# Reading a nanobody interface on an actinomycete N-acetyltransferase

An arginine stands out at one edge of this site, a positive charge beside a largely nonpolar surface of helices and strands. It belongs to the target, an N-acetyltransferase domain-containing protein from Actinomycetes. The binder is a nanobody.

Target sequence: MHRQGHRFRCVAAVVDMATHALGLHRIQAATLVHNAASQTVLKRSGFERIGVAPSYLQIAGEWQDHVLFQRILF

Starting nanobody: QVQLVESGGGSVQAGGSLRLSCAASGVILGELRLGWFRQAPGKQREFVAAIWWSSGTTYYADSVKGRFTITRDNAKNTMYLQMDSLKPEDTAVYYCNADIPVGDIPIRLYWGQGTQVTVSS

The predicted pose of the binder on its target:
Amino acid sequence: MHRQGHRFRCVAAVVDMATHALGLHRIQAATLVHNAASQTVLKRSGFERIGVAPSYLQIAGEWQDHVLFQRILF
Amino acid sequence: QVQLVESGGGSVQAGGSLRLSCAASGVILGELRLGWFRQAPGKQREFVAAIWWSSGTTYYADSVKGRFTITRDNAKNTMYLQMDSLKPEDTAVYYCNADIPVGDIPIRLYWGQGTQVTVSS
């Protein structure tokens, strides 16, 4: 099974739960700027890119830039 | 309606302690990860600590390890952040959050309104 396909289905399940079980209007996510696979999963899952957060989180001793995404559910 | 409500913020002198609470209502927490983030004036919101609700497994930012302790009380649907040995750089608005991670992608579902912590030197 393709690893991106698995994550896509998991994100789709979370979106469905957030929309239908929880009734949320908006959800968000962030991922590293160089992590193209995660960005692709989010884009295919209907998230829209809303910006870049420079030096957003410290990972392995280095402050890392993140791409911020959101999904408006209804 | 789901709500996360933070409380327990305040002003303390450096070296002091505070305990923050995040009370959840309208949501079953069992499959969620709850966390604390903070935002100082002019800075971006940063991760502080998180706890998996079901397992109790915890994670901490390096800047707070050994000083802060996150716990949860299942019966009260409440997460806590015990903050010891506070420093002026801990001054911020503290937010609780609930998310579901998918691999390395946290899907953030809920945010509280925040509680102010001020640490004077």

Every structure and binding outcome here comes from computation, and none from experiment. Residues are numbered sequentially along each chain, without an antibody numbering scheme.

The starting nanobody meets the site, including the target's arginine R7, mostly through its third binding loop, CDR3. Each design changes the nanobody and is compared with the running best from which it is made.

## 1. V102Q/I107Y

What happens when V102Q/I107Y puts an amide and an aromatic ring into CDR3?

Result: The design is predicted to bind worse, and the start remains the running best. V102 rests against target R7, C10 and V11, and I107 against target V14 and I27. The variant cannot be placed reliably. Polarity or bulk may suit these mostly nonpolar spots poorly, but the two changes cannot be separated.

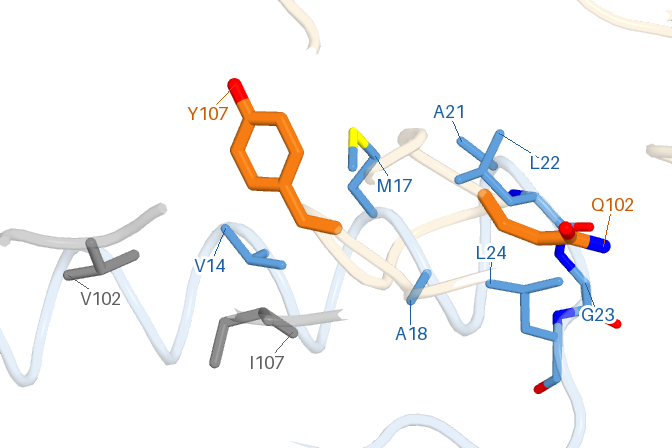
V102Q/I107Y laid onto the earlier pose, with old side chains gray, new ones orange and target residues, including V14, M17 and L22, blue. In every panel, a dashed line is a polar contact in that particular model; some don't hold up in repeat predictions, and the text doesn't count them.

## 2. Y110F

Does it matter if Y110F removes a hydroxyl at the end of CDR3?

Result: The modelled interface improves, and Y110F is kept. The tyrosine touches target L22 and L24, while the phenylalanine here touches L24. With no contact gained, a plausible reason is that a plain hydrocarbon ring better suits a leucine patch.

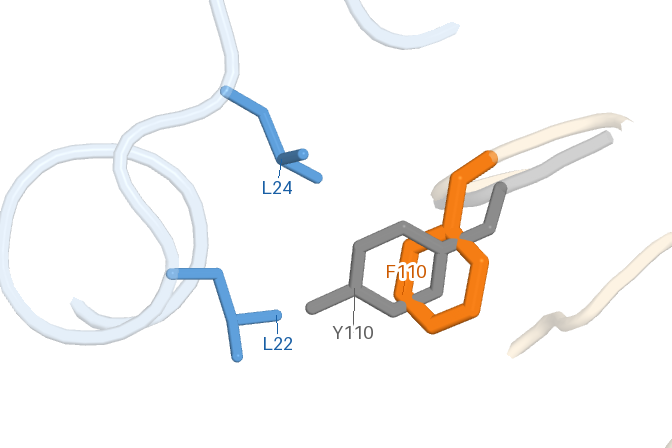
Y110F beside target L22 and L24.

## 3. T57K

What does a positive charge in CDR2, from T57K, do?

Result: Predicted binding is about the same, and the change is set aside. Neither threonine nor lysine makes lasting contact with the target.

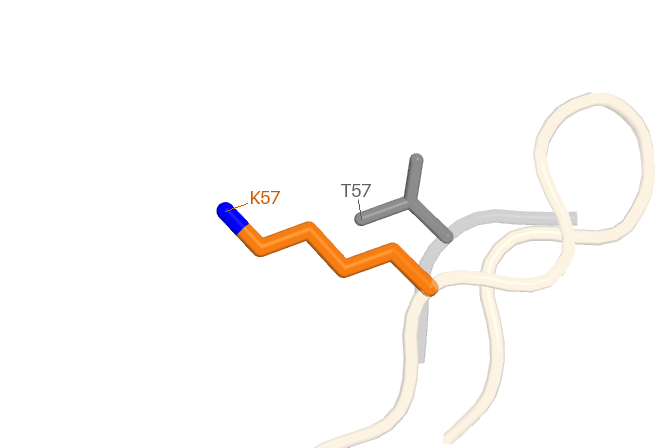
T57K, with no target residue near enough to draw.

## 4. I107K/L109Y

How does CDR3 respond to the lysine and tyrosine of I107K/L109Y?

Result: The pair is computed to be strongly unfavorable and is dropped. In the running best, I107 lies against the target's V14, I27 and F47, and L109 grazes the patch around target L24. No dependable pose emerges afterward. Burying a charge among nonpolar groups is usually costly, though the larger tyrosine may also contribute.

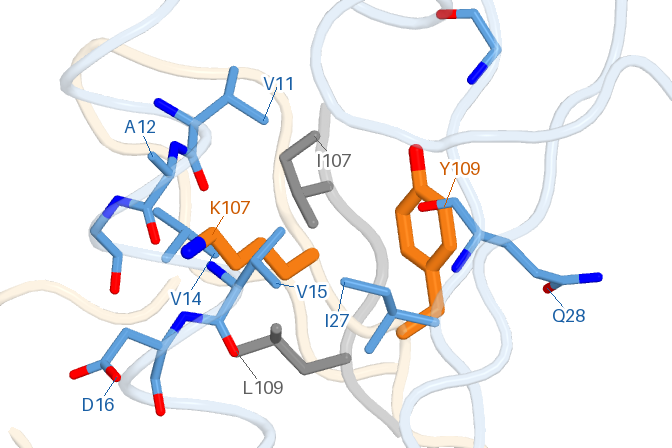
I107K/L109Y laid onto the earlier pose, near target V11, V14, I27 and Q28.

## 5. W52Y

What follows when W52Y shrinks an aromatic side chain in CDR2?

Result: The modelled interface is essentially unchanged, so the running best stays. Neither ring settles against the target, which probably explains the indifference.

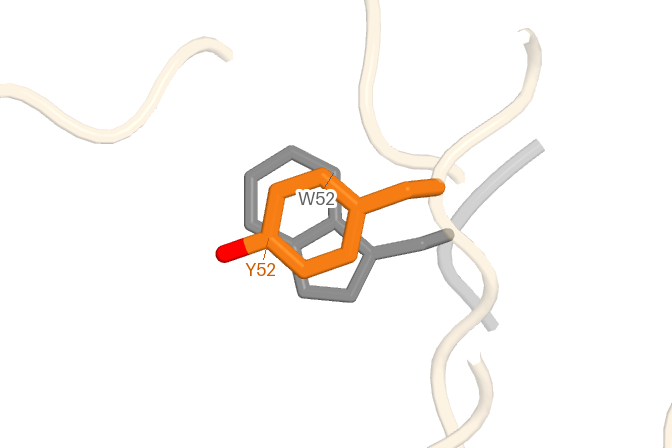
W52Y, with no target residue within drawing range.

## 6. D104P/L109S

How does D104P/L109S fare, with proline and serine in CDR3?

Result: It is predicted to bind far worse and is discarded. D104 forms a salt bridge with target R7 and hydrogen bonds with target N35 and S38, which a proline side chain cannot do. Serine meanwhile replaces a leucine that brushes mostly nonpolar surface. Either loss could matter, and the variant's placement is too uncertain to tell.

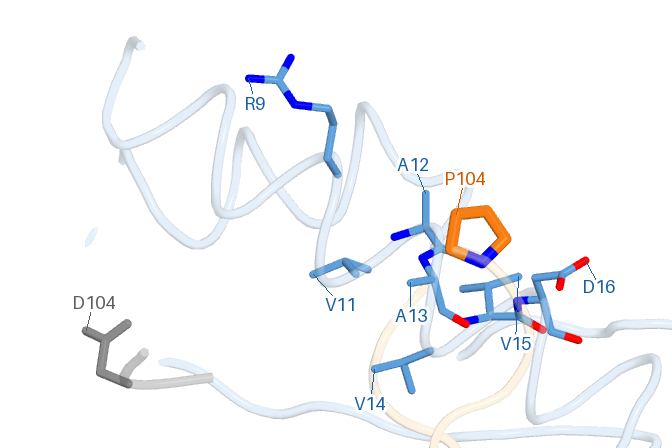
D104P laid onto the earlier pose, near target R9, V11 and V14.

## 7. L29P/I100R

What comes of L29P/I100R, a proline in CDR1 and an arginine in CDR3?

Result: This design is predicted to bind better and becomes the running best. L29 has no stable partner, whereas P29 nestles against target M17 and L22. R100 retains the isoleucine's contact with target V14 but gives up M17.

Elsewhere, binder E31 reaches target M17, binder Q1 meets target G23, and binder V2 forms a backbone hydrogen bond with target L22. Binder I107 leaves target F47, and binder W111 loses its hydrogen bond to target Q28. Bringing CDR1 onto the helix may outweigh these losses, though neither change can take the credit alone.

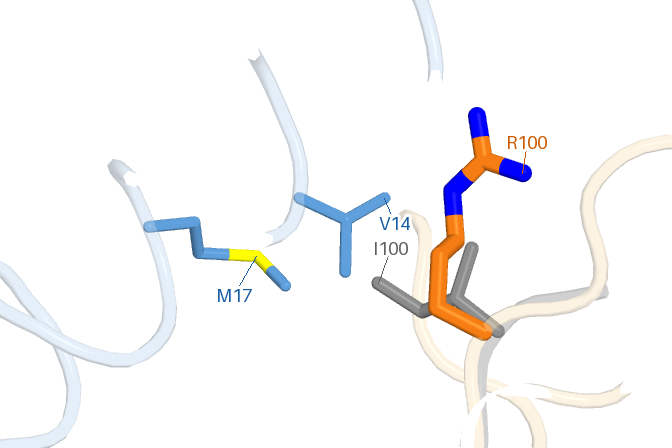
I100R beside target V14 and M17.

## 8. D104E/I105K

What if D104E/I105K lengthens the acid in CDR3 and puts lysine next to it?

Result: The modelled interface deteriorates sharply, and neither change is kept. Beforehand, D104 bonds to target R7, N35 and S38, while I105 sits against target S38, V41 and L42. The new contacts cannot be read with confidence. Glutamate may overreach its polar partners, lysine may suit the valine and leucine poorly, or both.

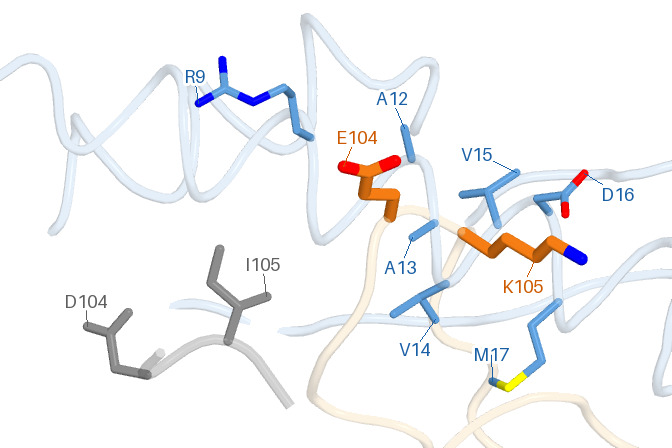
D104E/I105K laid onto the earlier pose, near target R9, A13, D16 and M17.

## 9. R108P

What is the effect of R108P, which restricts the CDR3 backbone?

Result: The change is computed to be favorable and is carried forward. R108 lies against target Q28 and shares a backbone hydrogen bond with it, while P108 only skims target Q28 and Y56. However, binder P106 now meets target A30 with a backbone hydrogen bond, and binder L32 reaches target L22, although binder I107 loses target V11 and I27. Proline seems to help by reshaping the loop, since its own contacts are slight.

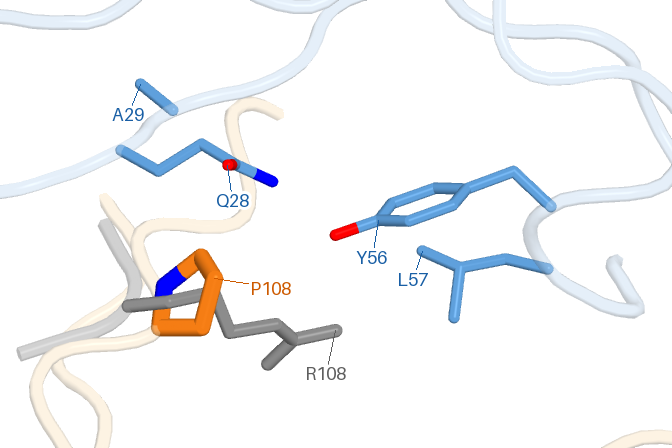
R108P with target Q28, A29, Y56 and L57.

## 10. T57K/P106W

How does T57K/P106W do, pairing the CDR2 lysine with a tryptophan in CDR3?

Result: The modelled interface improves, and both changes join the running best. W106 preserves the backbone bond to target A30, and its ring lies on target Y56 and L57, where proline touches A30 and L57. Binder D104 adds hydrogen bonds to target T31 and the backbone of target L32, while binder Q1 and V2 lose their contacts. K57 still has no partner and is neutral alone in design 3, so the broad tryptophan ring is the likelier cause.

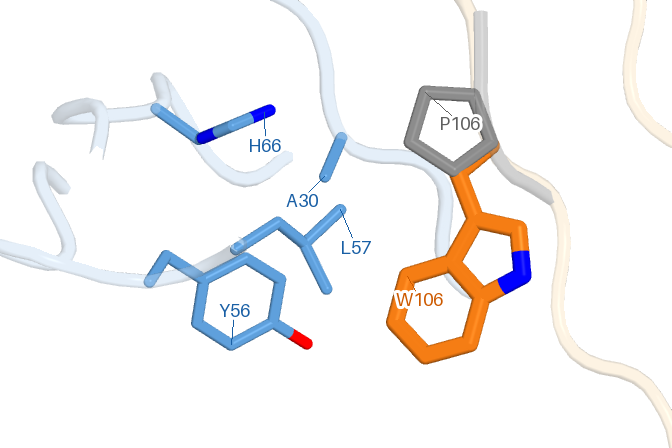
P106W with target A30, Y56, L57 and H66.

## 11. W52L/P101Y

What happens when W52L/P101Y takes an aromatic ring from CDR2 and adds one to CDR3?

Result: The pair is predicted to bind better and is retained. Position 52 has no consistent target contact before or after. Y101 just reaches target L57, which P101 does not. So light a touch does not explain the gain.

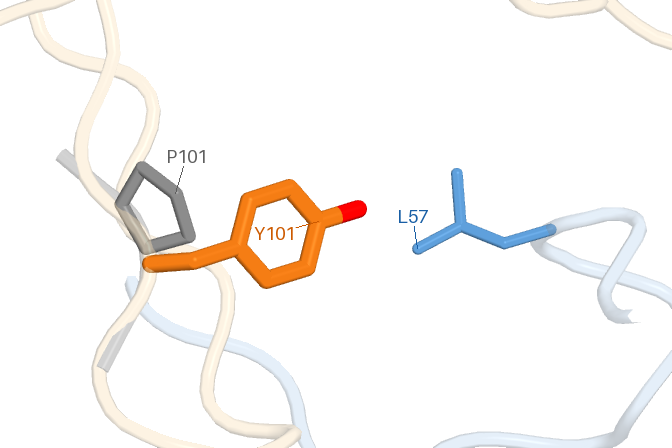
P101Y beside target L57.

## 12. P29W

What does a much larger side chain in CDR1, from P29W, bring?

Result: It is computed to be unfavorable, so P29 stays. Tryptophan keeps the contacts with target M17 and L22 and adds A21, but binder D104 loses its salt bridge to target R7. The bulk may shift the nanobody enough to cost a more valuable interaction elsewhere.

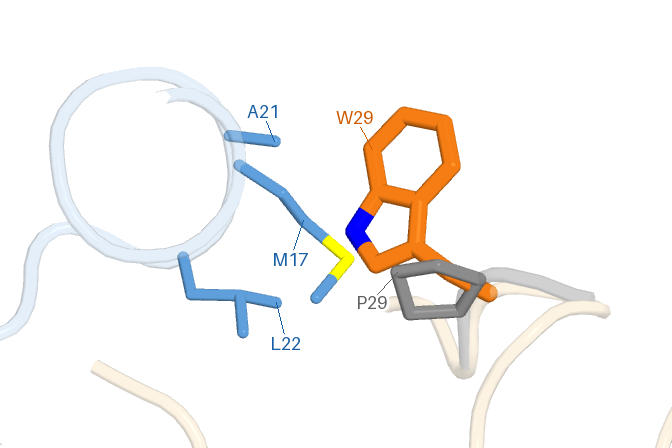
P29W with target M17, A21 and L22.

## 13. P29L/W106P

What if P29L/W106P restores two starting residues in CDR1 and CDR3?

Result: The design is predicted to bind far worse and is set aside. It removes the proline lying on target M17 and L22 and the tryptophan lying on target Y56 and L57, and no trustworthy pose remains. The start accommodates both restored residues, which suggests that their effect depends on the other accumulated changes.

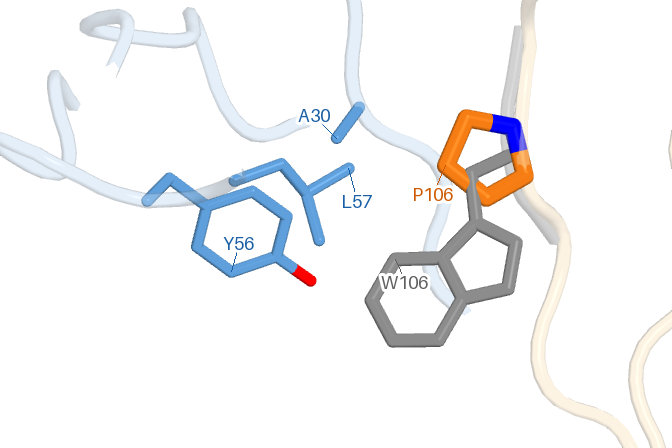
W106P with target A30, Y56 and L57.

## 14. V102I/I105G

How does V102I/I105G fare, enlarging one CDR3 side chain and removing another?

Result: The modelled interface deteriorates greatly, and the running best stands. V102 fits against target R7, C10 and V11, and I105 covers target S38, V41 and L42. The variant finds no clear placement. Glycine would remove that cover and loosen the loop, but crowding at 102 is also possible.

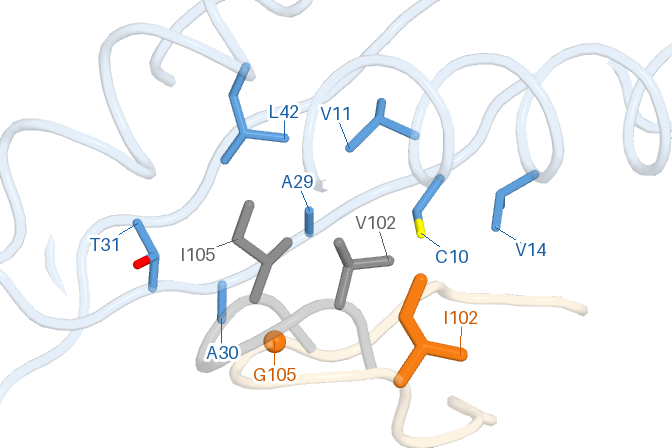
V102I/I105G with target residues including C10, V11, V14 and L42.

## 15. L109K

What does L109K do as a single change in CDR3?

Result: It is computed to be highly unfavorable, and leucine is kept. L109 now rests on target L24 and I27, whereas the lysine variant has no reliable pose. This nonpolar patch probably offers nothing to repay stripping water from a charged amine.

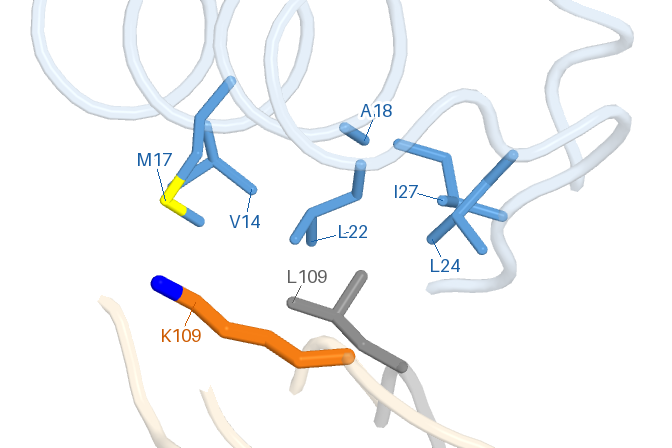
L109K with target V14, M17, A18, L22, L24 and I27.

## 16. D104G

What happens when D104G removes the acidic side chain from CDR3?

Result: The design is predicted to bind worse, so D104 stays. Aspartate pairs with target R7 and hydrogen bonds to the target's T31, N35, S38 and L32 backbone. Glycine offers only a backbone bond to target T31. Binder G103 gains a backbone bond to target R7, but binder Q44 loses its bond to target S55, and binder V102 leaves target V11. Backbone groups appear to replace the carboxylate only in part.

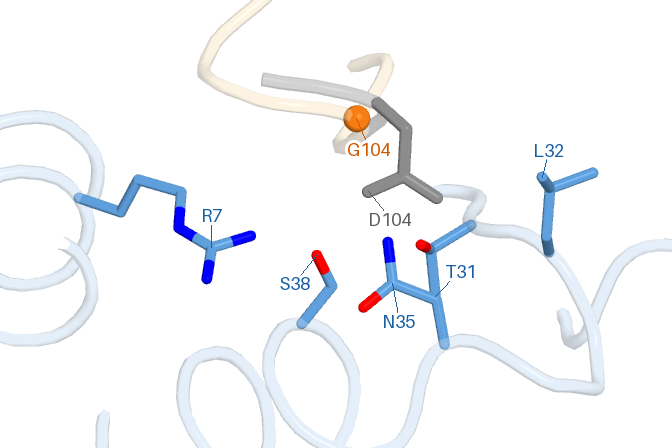
D104G with target R7, T31, L32, N35 and S38.

## What this target wants

The overall best is design 11, which carries L29P/W52L/T57K/I100R/P101Y/P106W/R108P/Y110F. It is predicted to bind far better than the start, and its interface is modelled with confidence.

Final nanobody: QVQLVESGGGSVQAGGSLRLSCAASGVIPGELRLGWFRQAPGKQREFVAAILWSSGKTYYADSVKGRFTITRDNAKNTMYLQMDSLKPEDTAVYYCNADRYVGDIWIPLFWGQGTQVTVSS

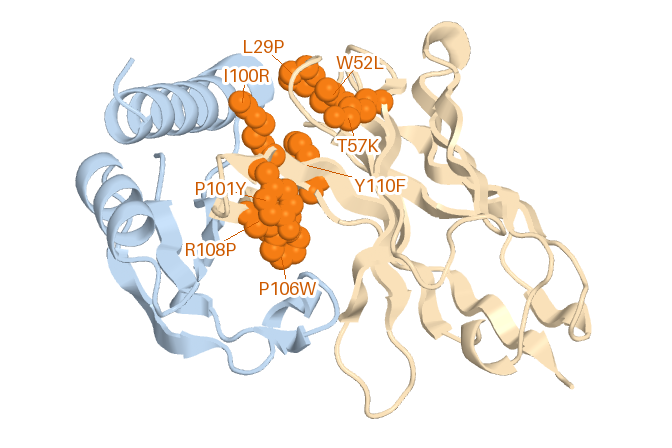
The whole final complex, with the target pale blue, the binder pale orange and side chains that differ from the start as orange spheres.

The predictions favor an interface carried by CDR3, with aspartate at 104 facing target R7 and its polar neighbors. Around it they favor aliphatic side chains at binder positions 102, 105, 107 and 109, tryptophan at 106 over target Y56 and L57, proline at 108, and phenylalanine at 110, which ends up against target L22 and L24.

Support comes from CDR1, where P29, introduced together with R100, joins binder E31 and L32 around target M17. The binder's framework residues Q44 and E46 lean on target W63.

The predictions disfavor lysine at 109, tryptophan at 29 and glycine at 104. Less certainly, because the evidence comes from paired changes, they also argue against making positions 102, 105 and 107 polar, charged or very different in size.